Side-chain swaps in a nanobody designed against a yeast COX assembly protein

Our target was a COX assembly mitochondrial protein from Saccharomycetales, possibly a single domain of it, and the binder was a nanobody of 116 residues.

Target sequence: MAENNESRGKRLPMWVLGPKDDGEARKNLKDYAYSKCHEYVDAMATCSKAHGLAVFPACNEQRSKMVECLLFYQLDTKYLDHERDKVVQKKIQLALDKNKE

Starting nanobody: EVQLVESGGGLVQAGGSLGLSCSASGLTSRITFMGWYRQAPGKQREFVARIFSSGPTQYADTVKGRFTISRDNAKNTVYLQMNSLKPEDTAVYYCSSLDTFFRDYWGQGTLVTVSS

The predicted pose of the binder on its target:
Amino acid sequence: MAENNESRGKRLPMWVLGPKDDGEARKNLKDYAYSKCHEYVDAMATCSKAHGLAVFPACNEQRSKMVECLLFYQLDTKYLDHERDKVVQKKIQLALDKNKE
Amino acid sequence: EVQLVESGGGLVQAGGSLGLSCSASGLTSRITFMGWYRQAPGKQREFVARIFSSGPTQYADTVKGRFTISRDNAKNTVYLQMNSLKPEDTAVYYCSSLDTFFRDYWGQGTLVTVSS
Repeated sequence: MAENNESRGKRLPMWVLGPKDDGEARKNLKDYAYSKCHEYVDAMATCSKAHGLAVFPACNEQRSKMVECLLFYQLDTKYLDHERDKVVQKKIQLALDKNKE
Repeated sequence: EVQLVESGGGLVQAGGSLGLSCSASGLTSRITFMGWYRQAPGKQREFVARIFSSGPTQYADTVKGRFTISRDNAKNTVYLQMNSLKPEDTAVYYCSSLDTFFRDYWGQGTLVTVSS
């Protein structure tokens, strides 16, 4: 394991998530959820196009499956924390790159 | 409209087990998940476990391996089996559900007390 005391930056400011960082993580999670749930999203879209103004109740089943899938990924803190970690690692890398100047 | 009724709370010694149930009635066909939250005195309500209508489950880290959520679809009933109970599990446990239009439903809560 590399020694963390070789880092020049203060660890605590680099590790603290601000509102912008949390917003980025939540946006990334939404994108991830849509990617994982694409079959249900496509099924709902197809049903909606086929029924127009009658989309409800005609597409209620498709909506339920889509919403359930999207909620599964967006409600579990595991996935949000993973996206939060990615945002933090990006901030750390940018700080390291700037210090090489 | 969905109505949720919890049962099964009570007093149990540390290390013991307790099962909770939550019965749903009303317009239950639109429920996306049912689950449990808990609130200890002076604390904020926290997530415990949920089960999605298609079967997947999710747990808070503090209860993984000790608690199990399950559902009987025929009875619109969700169960929380709590094993290896600790004093910090003492709380009012609330049944909760969310429908496909993002409406929340809550039970009145059932008290679980874990004595040391």

The site was mostly helical. Along it lay the target's polar Asn60, Glu61, Arg63, Ser64 and Glu68 and its hydrophobic Val67, Leu70, Leu71, Phe72 and Leu75, with Phe56 and Asp76 in flanking loops.

Each structure and verdict here came from computation, and none from the bench. A script chose the swaps, always in the nanobody, and each round was compared with the best design so far, the parent sequence. Numbering is sequential along each chain and follows no antibody scheme.

1. We began with p.Thr57Ser, p.Gln58Glu, p.Leu98Ala and p.Phe101Tyr, and predicted affinity fell sharply. The variant could not be placed reliably on the target. In CDR2, Gln58 had hydrogen-bonded to the backbone of target Phe72 and touched Asp76, so a glutamate might have met charge repulsion. With four swaps together, that remained a guess.

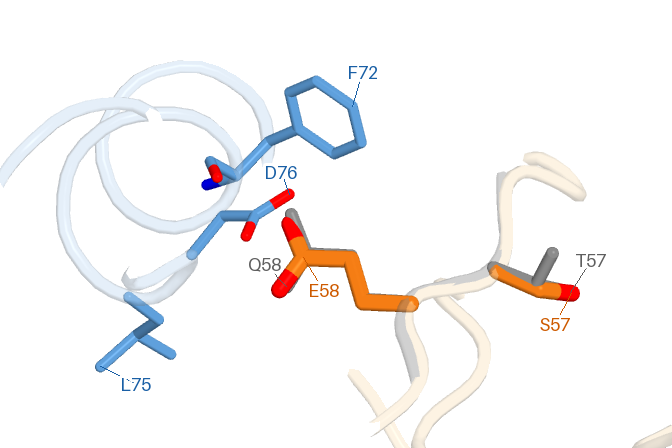
Swaps p.Gln58Glu and p.Thr57Ser, overlaid on the parent pose, with old side chains gray, new ones orange and target Phe72, Leu75 and Asp76 blue. Throughout, dashed lines are the polar contacts of just the one model drawn; only those that persist from model to model count as bonds in the text.

2. The single CDR2 swap p.Arg50Lys brought a large predicted loss. Arg50 had rested against target Leu75, and with lysine no dependable binding mode emerged. Both residues are positive, so charge alone apparently could not replace arginine's reach or its flat guanidinium group.

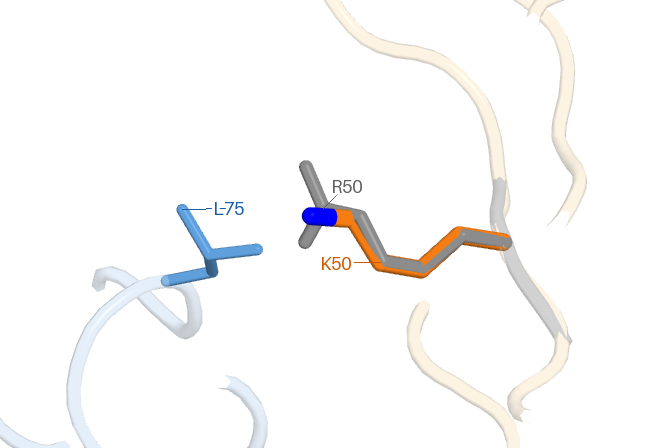
Swap p.Arg50Lys, overlaid on the parent pose, beside target Leu75.

3. Together, p.Arg50Val, p.Pro56Arg, p.Gln58Trp and p.Phe102Asp were predicted to impair binding severely. The pose became uncertain. Besides removing Arg50 and altering the CDR2 residues against target Phe72, this set put a charge where CDR3's Phe102 had covered target Val67 and Leu71. Burying a carboxylate is usually costly, though its share here was unknown.

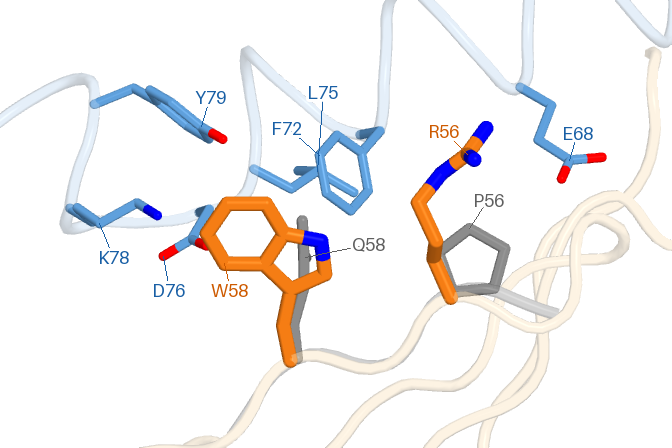
Swaps p.Gln58Trp and p.Pro56Arg, overlaid on the parent pose, near target Phe72, Leu75 and Asp76.

4. Next came p.Phe52Trp, p.Ser53Gly, p.Ser54Arg and p.Phe102Leu, a combination far inferior by the score. No convincing complex formed. Phe52 had nestled among target Glu68, Leu71 and Phe72, while Ser54 hydrogen-bonded to Glu68. Larger side chains may have crowded this part of CDR2, even though arginine offered a complementary charge.

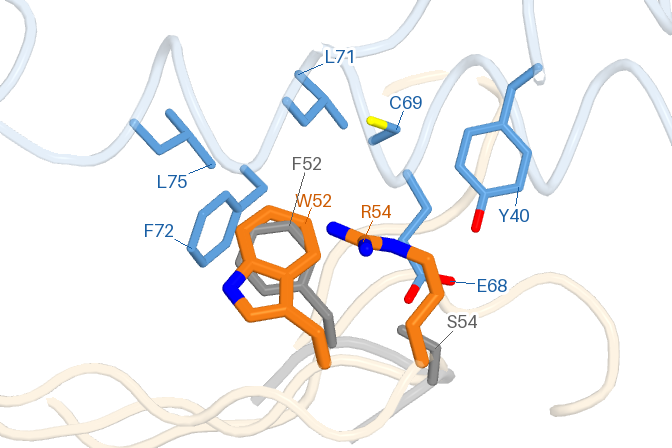
Swaps p.Phe52Trp and p.Ser54Arg near target Glu68, Leu71 and Phe72.

5. With p.Thr100Ile in CDR3, predicted affinity rose. Threonine had made a backbone hydrogen bond to target Arg63 and touched Ser64. Isoleucine kept both and also lay against Asn60 and Arg63, while the nanobody's Ser53 gained a backbone hydrogen bond to target Glu68. The larger nonpolar side chain probably covered the carbon-rich parts of these polar residues better. This became the parent sequence.

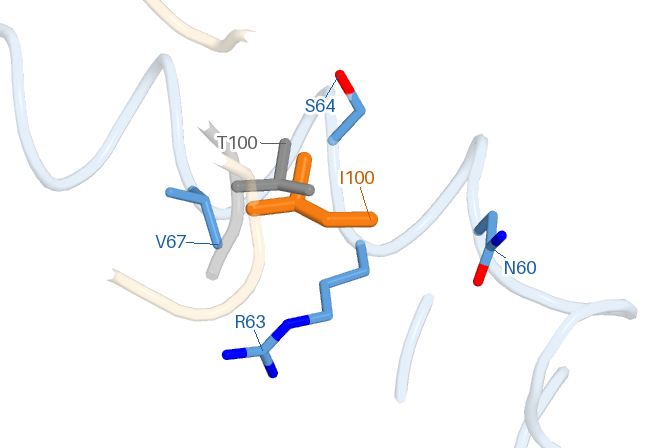
Swap p.Thr100Ile among target Asn60, Arg63 and Ser64.

6. The set p.Phe33Pro, p.Arg50Glu, p.Ile100Pro and p.Phe101Tyr made predicted affinity decrease steeply. Its placement was unreliable. Phe33 had covered target Leu71 and Leu75, and Ile100 had bonded to Arg63 through its backbone. Prolines restrict the backbone and lack an amide hydrogen, but the charge reversal at nanobody position 50 was also suspect.

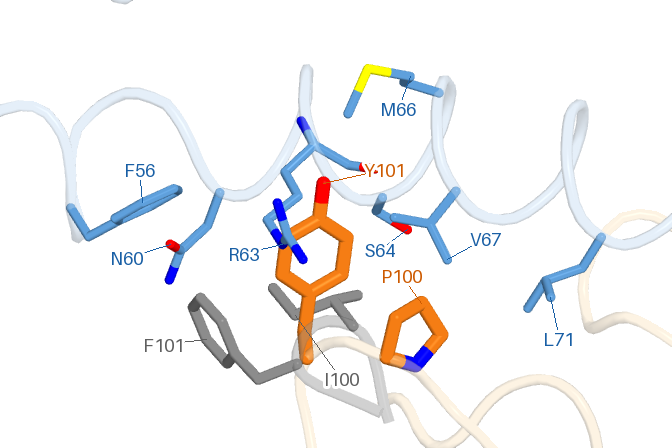
Swaps p.Ile100Pro and p.Phe101Tyr, overlaid on the parent pose, near target Phe56, Asn60 and Arg63.

7. In this round, p.Ser53Arg left predicted affinity about level. The CDR2 serine's backbone hydrogen bond to target Glu68 gave way to a salt bridge with Glu61 and a hydrogen bond to Ser64. Such bonds must repay the cost of displacing water and ordering a long side chain, which may explain the even trade. The parent sequence stood.

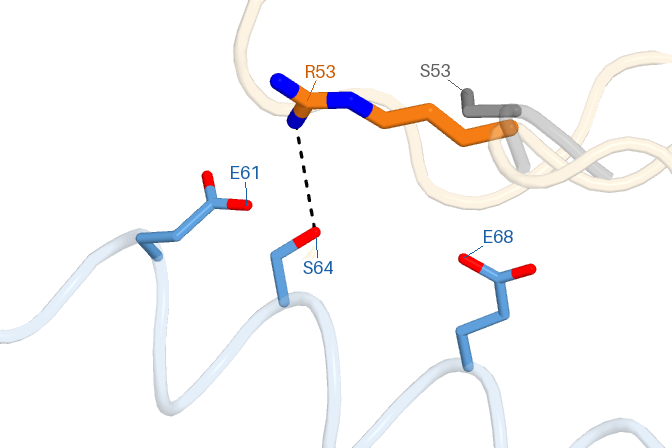
Swap p.Ser53Arg near target Glu61, Ser64 and Glu68.

8. Predicted affinity fell with p.Pro56Ile. Both residues touched target Phe72, but the nanobody's Ser53 exchanged its backbone hydrogen bond to target Glu68 for a side-chain one. Proline may have helped hold CDR2 in shape in this parent, and it stayed.

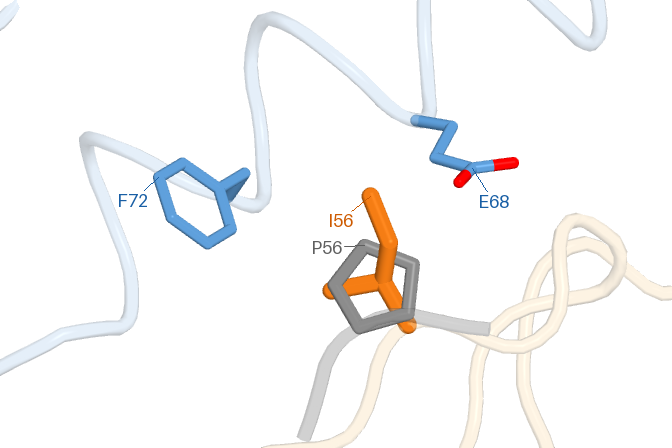
Swap p.Pro56Ile near target Glu68 and Phe72.

9. The CDR1 swap p.Phe33Leu made little difference to predicted binding. Leucine kept the contact with target Leu71 but no longer reached Leu75. A smaller hydrophobic residue therefore seemed adequate, though without an advantage it was not carried forward.

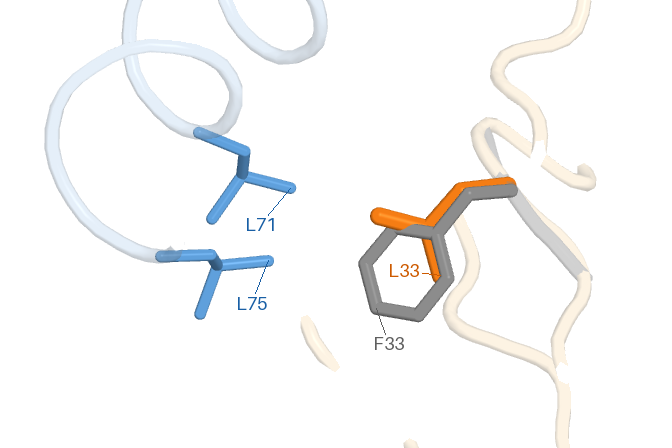
Swap p.Phe33Leu beside target Leu71 and Leu75.

10. Combining p.Ser54His, p.Pro56Ile, p.Gln58Leu and p.Phe101Tyr gave a heavy predicted loss. No trustworthy pose remained. Ser54's hydroxyl near target Glu68 was gone, and leucine's side chain could not reproduce Gln58's hydrogen bond to the target Phe72 backbone. Either might have mattered, but the effects could not be separated.

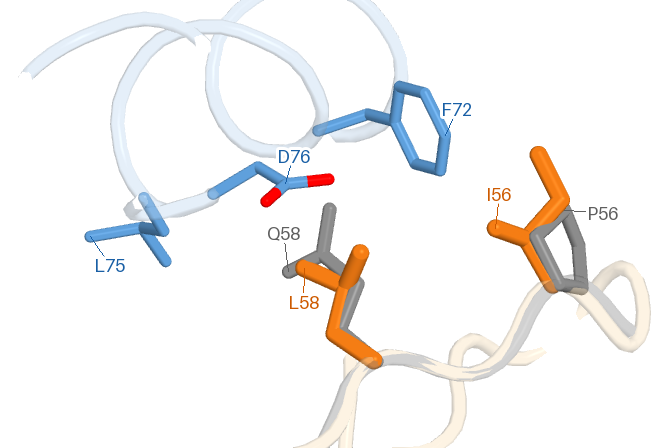
Swaps p.Gln58Leu and p.Pro56Ile, overlaid on the parent pose, near target Phe72, Leu75 and Asp76.

11. We then saw p.Thr32Trp, p.Arg50Trp, p.Phe101Leu and p.Phe102Glu, and predicted affinity fell a long way. The arrangement of the complex was unresolved. Thr32 had touched target Val67, Phe101 had met Phe56 and Arg63, and Phe102 had covered Val67 and Leu71. Extra bulk and a charge on that hydrophobic patch were plausible causes, as was losing Arg50.

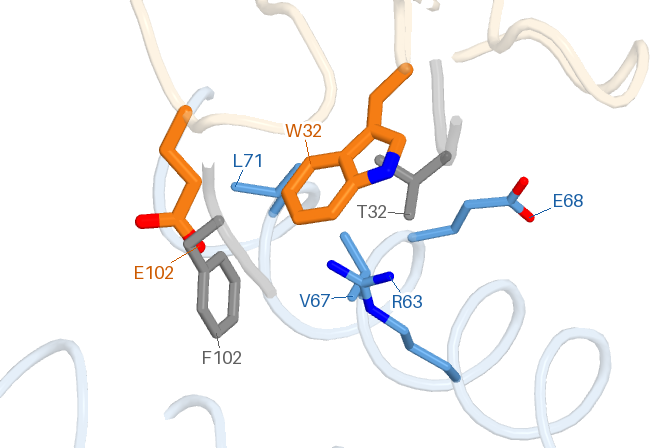
Swaps p.Thr32Trp and p.Phe102Glu near target Val67, Glu68 and Leu71.

12. On its own, p.Ser54Asn was predicted to impair binding greatly. Serine had hydrogen-bonded to target Glu68 through both backbone and side chain, and the asparagine variant found no credible pose. Asparagine can donate hydrogen bonds too, so the position probably depended on the size and geometry of a short hydroxyl.

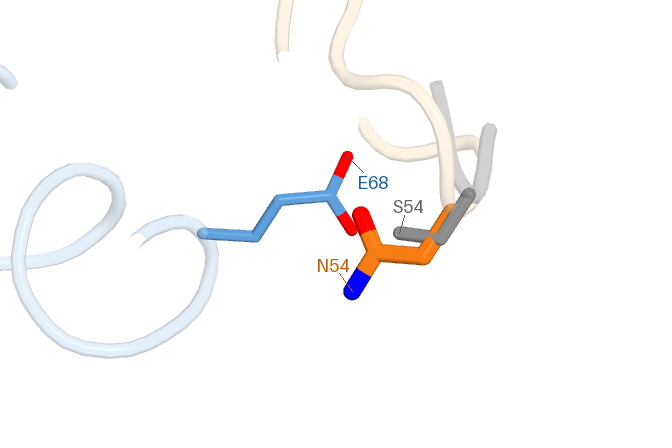
Swap p.Ser54Asn, overlaid on the parent pose, beside target Glu68.

13. The CDR3 swap p.Phe102Tyr was superior by the score. Tyrosine lay on target Val67 and Leu71 just as phenylalanine had, so the contacts did not explain the difference. It preserved the aromatic ring and added only a hydroxyl. Tyr102 joined Ile100 in the parent sequence.

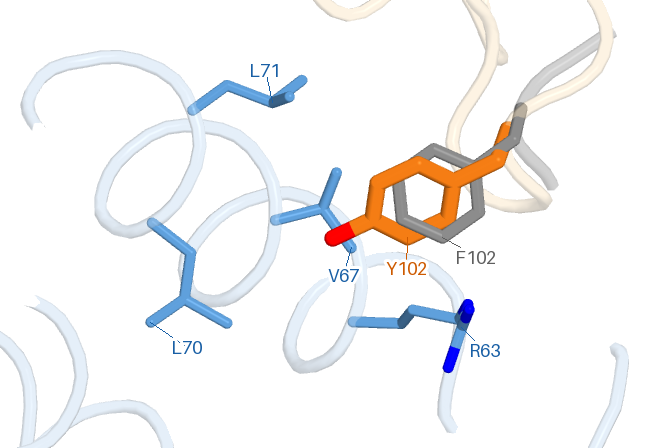
Swap p.Phe102Tyr near target Val67, Leu70 and Leu71.

14. With p.Arg50Phe, p.Ser53Arg, p.Phe101Tyr and p.Tyr102Phe, predicted affinity decreased drastically. The binding mode was left in doubt. Arg53 and Phe102 had each been compatible with a pose before, so suspicion fell on position 50, against target Leu75, and position 101, against target Phe56 and Arg63. Tyr101 was never tried alone.

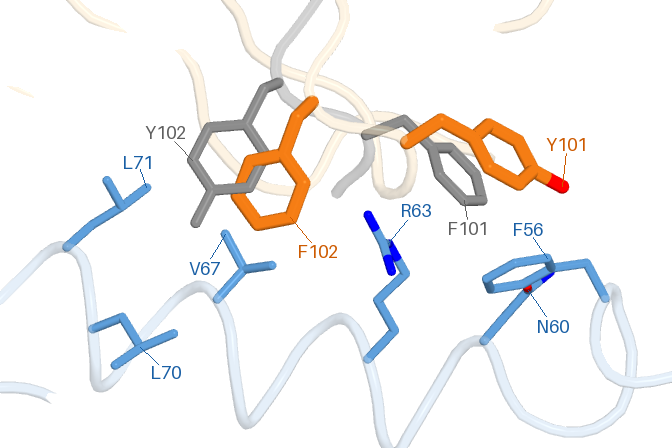
Swaps p.Tyr102Phe and p.Phe101Tyr near target Phe56, Arg63, Val67 and Leu71.

15. The swaps p.Thr32Ser, p.Ser54Val, p.Ile100Val and p.Tyr102Phe were far inferior by the score. The nanobody had no well-defined position on the target. Valine at 54 lacked the hydroxyl for target Glu68, a likely problem given round 12. The set also trimmed side chains facing target Val67 and Arg63, so no single cause was established.

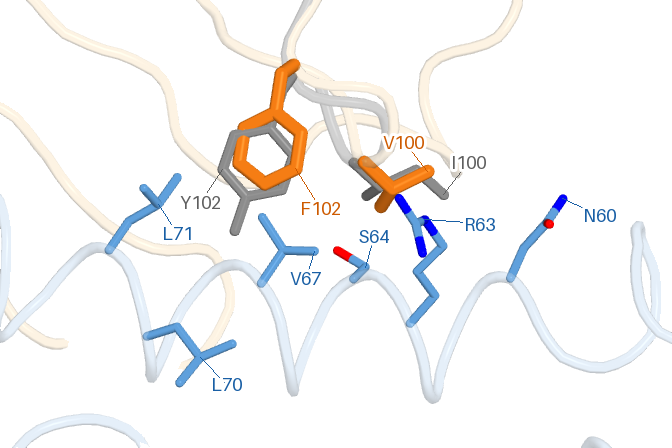
Swaps p.Ile100Val and p.Tyr102Phe near target Asn60, Arg63, Val67 and Leu71.

16. Predicted affinity increased with p.Arg30Leu, p.Thr32Val, p.Ser53Arg and p.Thr57Ile. In CDR1, Leu30 grazed target Asn60, where arginine had made no lasting contact, and Val32 kept threonine's contacts with target Val67 and Glu68. Arg53 replaced a faint touch on target Glu68 with the Glu61 salt bridge and Ser64 hydrogen bond. Position 57 stayed clear of the target, and the nanobody's Leu98 lost contact with target Leu71. Arg53 alone had been neutral earlier, so no one swap could take the credit. All four entered the parent sequence.

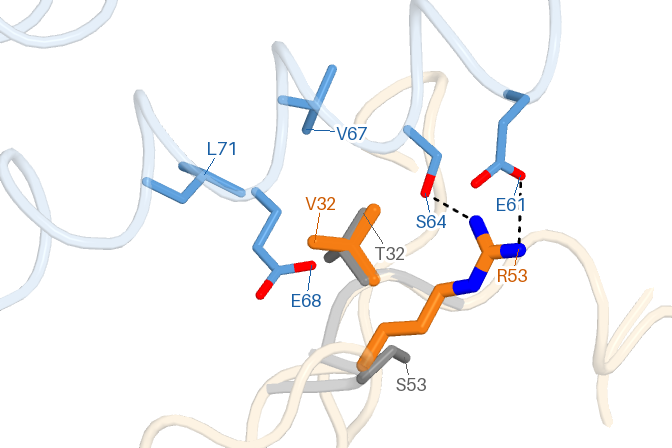
Swaps p.Thr32Val and p.Ser53Arg near target Glu61, Ser64, Val67 and Glu68.

17. Tried on this parent, p.Pro56Ile left predicted affinity essentially unchanged. Isoleucine again took over proline's contact with target Phe72. Set beside round 8, this suggested that the swap's cost depended on its surroundings, perhaps including position 53, now an arginine. Proline was kept.

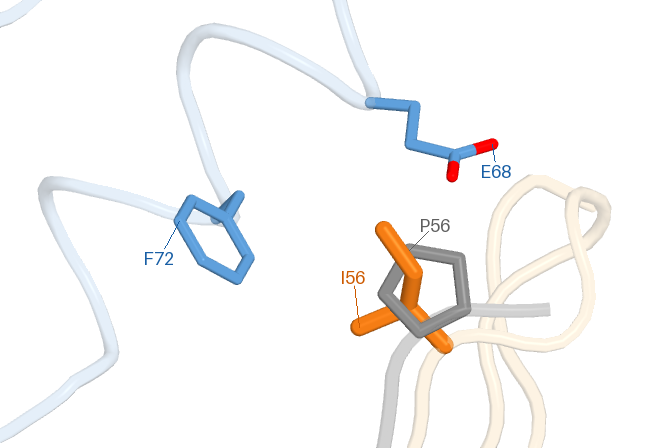
Swap p.Pro56Ile near target Glu68 and Phe72.

18. The swap p.Arg50Tyr produced a large predicted loss. Tyrosine still touched target Leu75, but the pose shifted: the nanobody's Leu98 regained target Leu71, while its Pro56 left target Phe72. As with lysine, this suggested that arginine did more than cover Leu75, perhaps helping to seat CDR2.

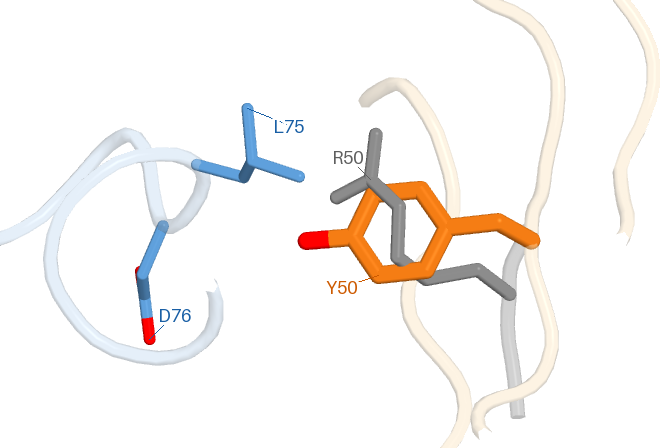
Swap p.Arg50Tyr near target Leu75 and Asp76.

The best design came from round 16 and carried p.Arg30Leu, p.Thr32Val, p.Ser53Arg, p.Thr57Ile, p.Thr100Ile and p.Phe102Tyr. It was far superior to the start by the score, with a confidently predicted interface.

Final nanobody: EVQLVESGGGLVQAGGSLGLSCSASGLTSLIVFMGWYRQAPGKQREFVARIFRSGPIQYADTVKGRFTISRDNAKNTVYLQMNSLKPEDTAVYYCSSLDIFYRDYWGQGTLVTVSS

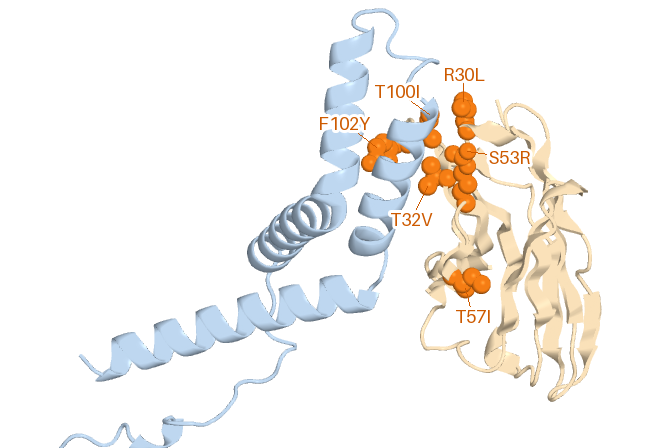
The whole final complex, with the target pale blue, the nanobody pale orange and side chains that differ from the start as orange spheres.

So what did this target want? The predictions favored hydrophobic cover for its Val67, Leu71, Phe72 and Leu75, supplied by the nanobody's Val32, Phe33, Phe52, Pro56 and Tyr102. Leucine was tolerated at 33, and tyrosine outdid phenylalanine at 102. Toward target Asn60, Arg63 and Ser64 they preferred isoleucine to threonine at 100, with Phe101 alongside against target Phe56 and Arg63.

Among the polar positions, they favored Arg50 against target Leu75 and a small Ser54 hydrogen-bonded to target Glu68. Gln58 bonded to the target Phe72 backbone but was never tested alone, and Arg53 paired with target Glu61 without a clear benefit by itself. Above all, the predictions argued against replacing Arg50 or Ser54, even with similar residues. Acids over the hydrophobic patch, new prolines and bulky tryptophans also looked worth avoiding, though that evidence came only from combined swaps.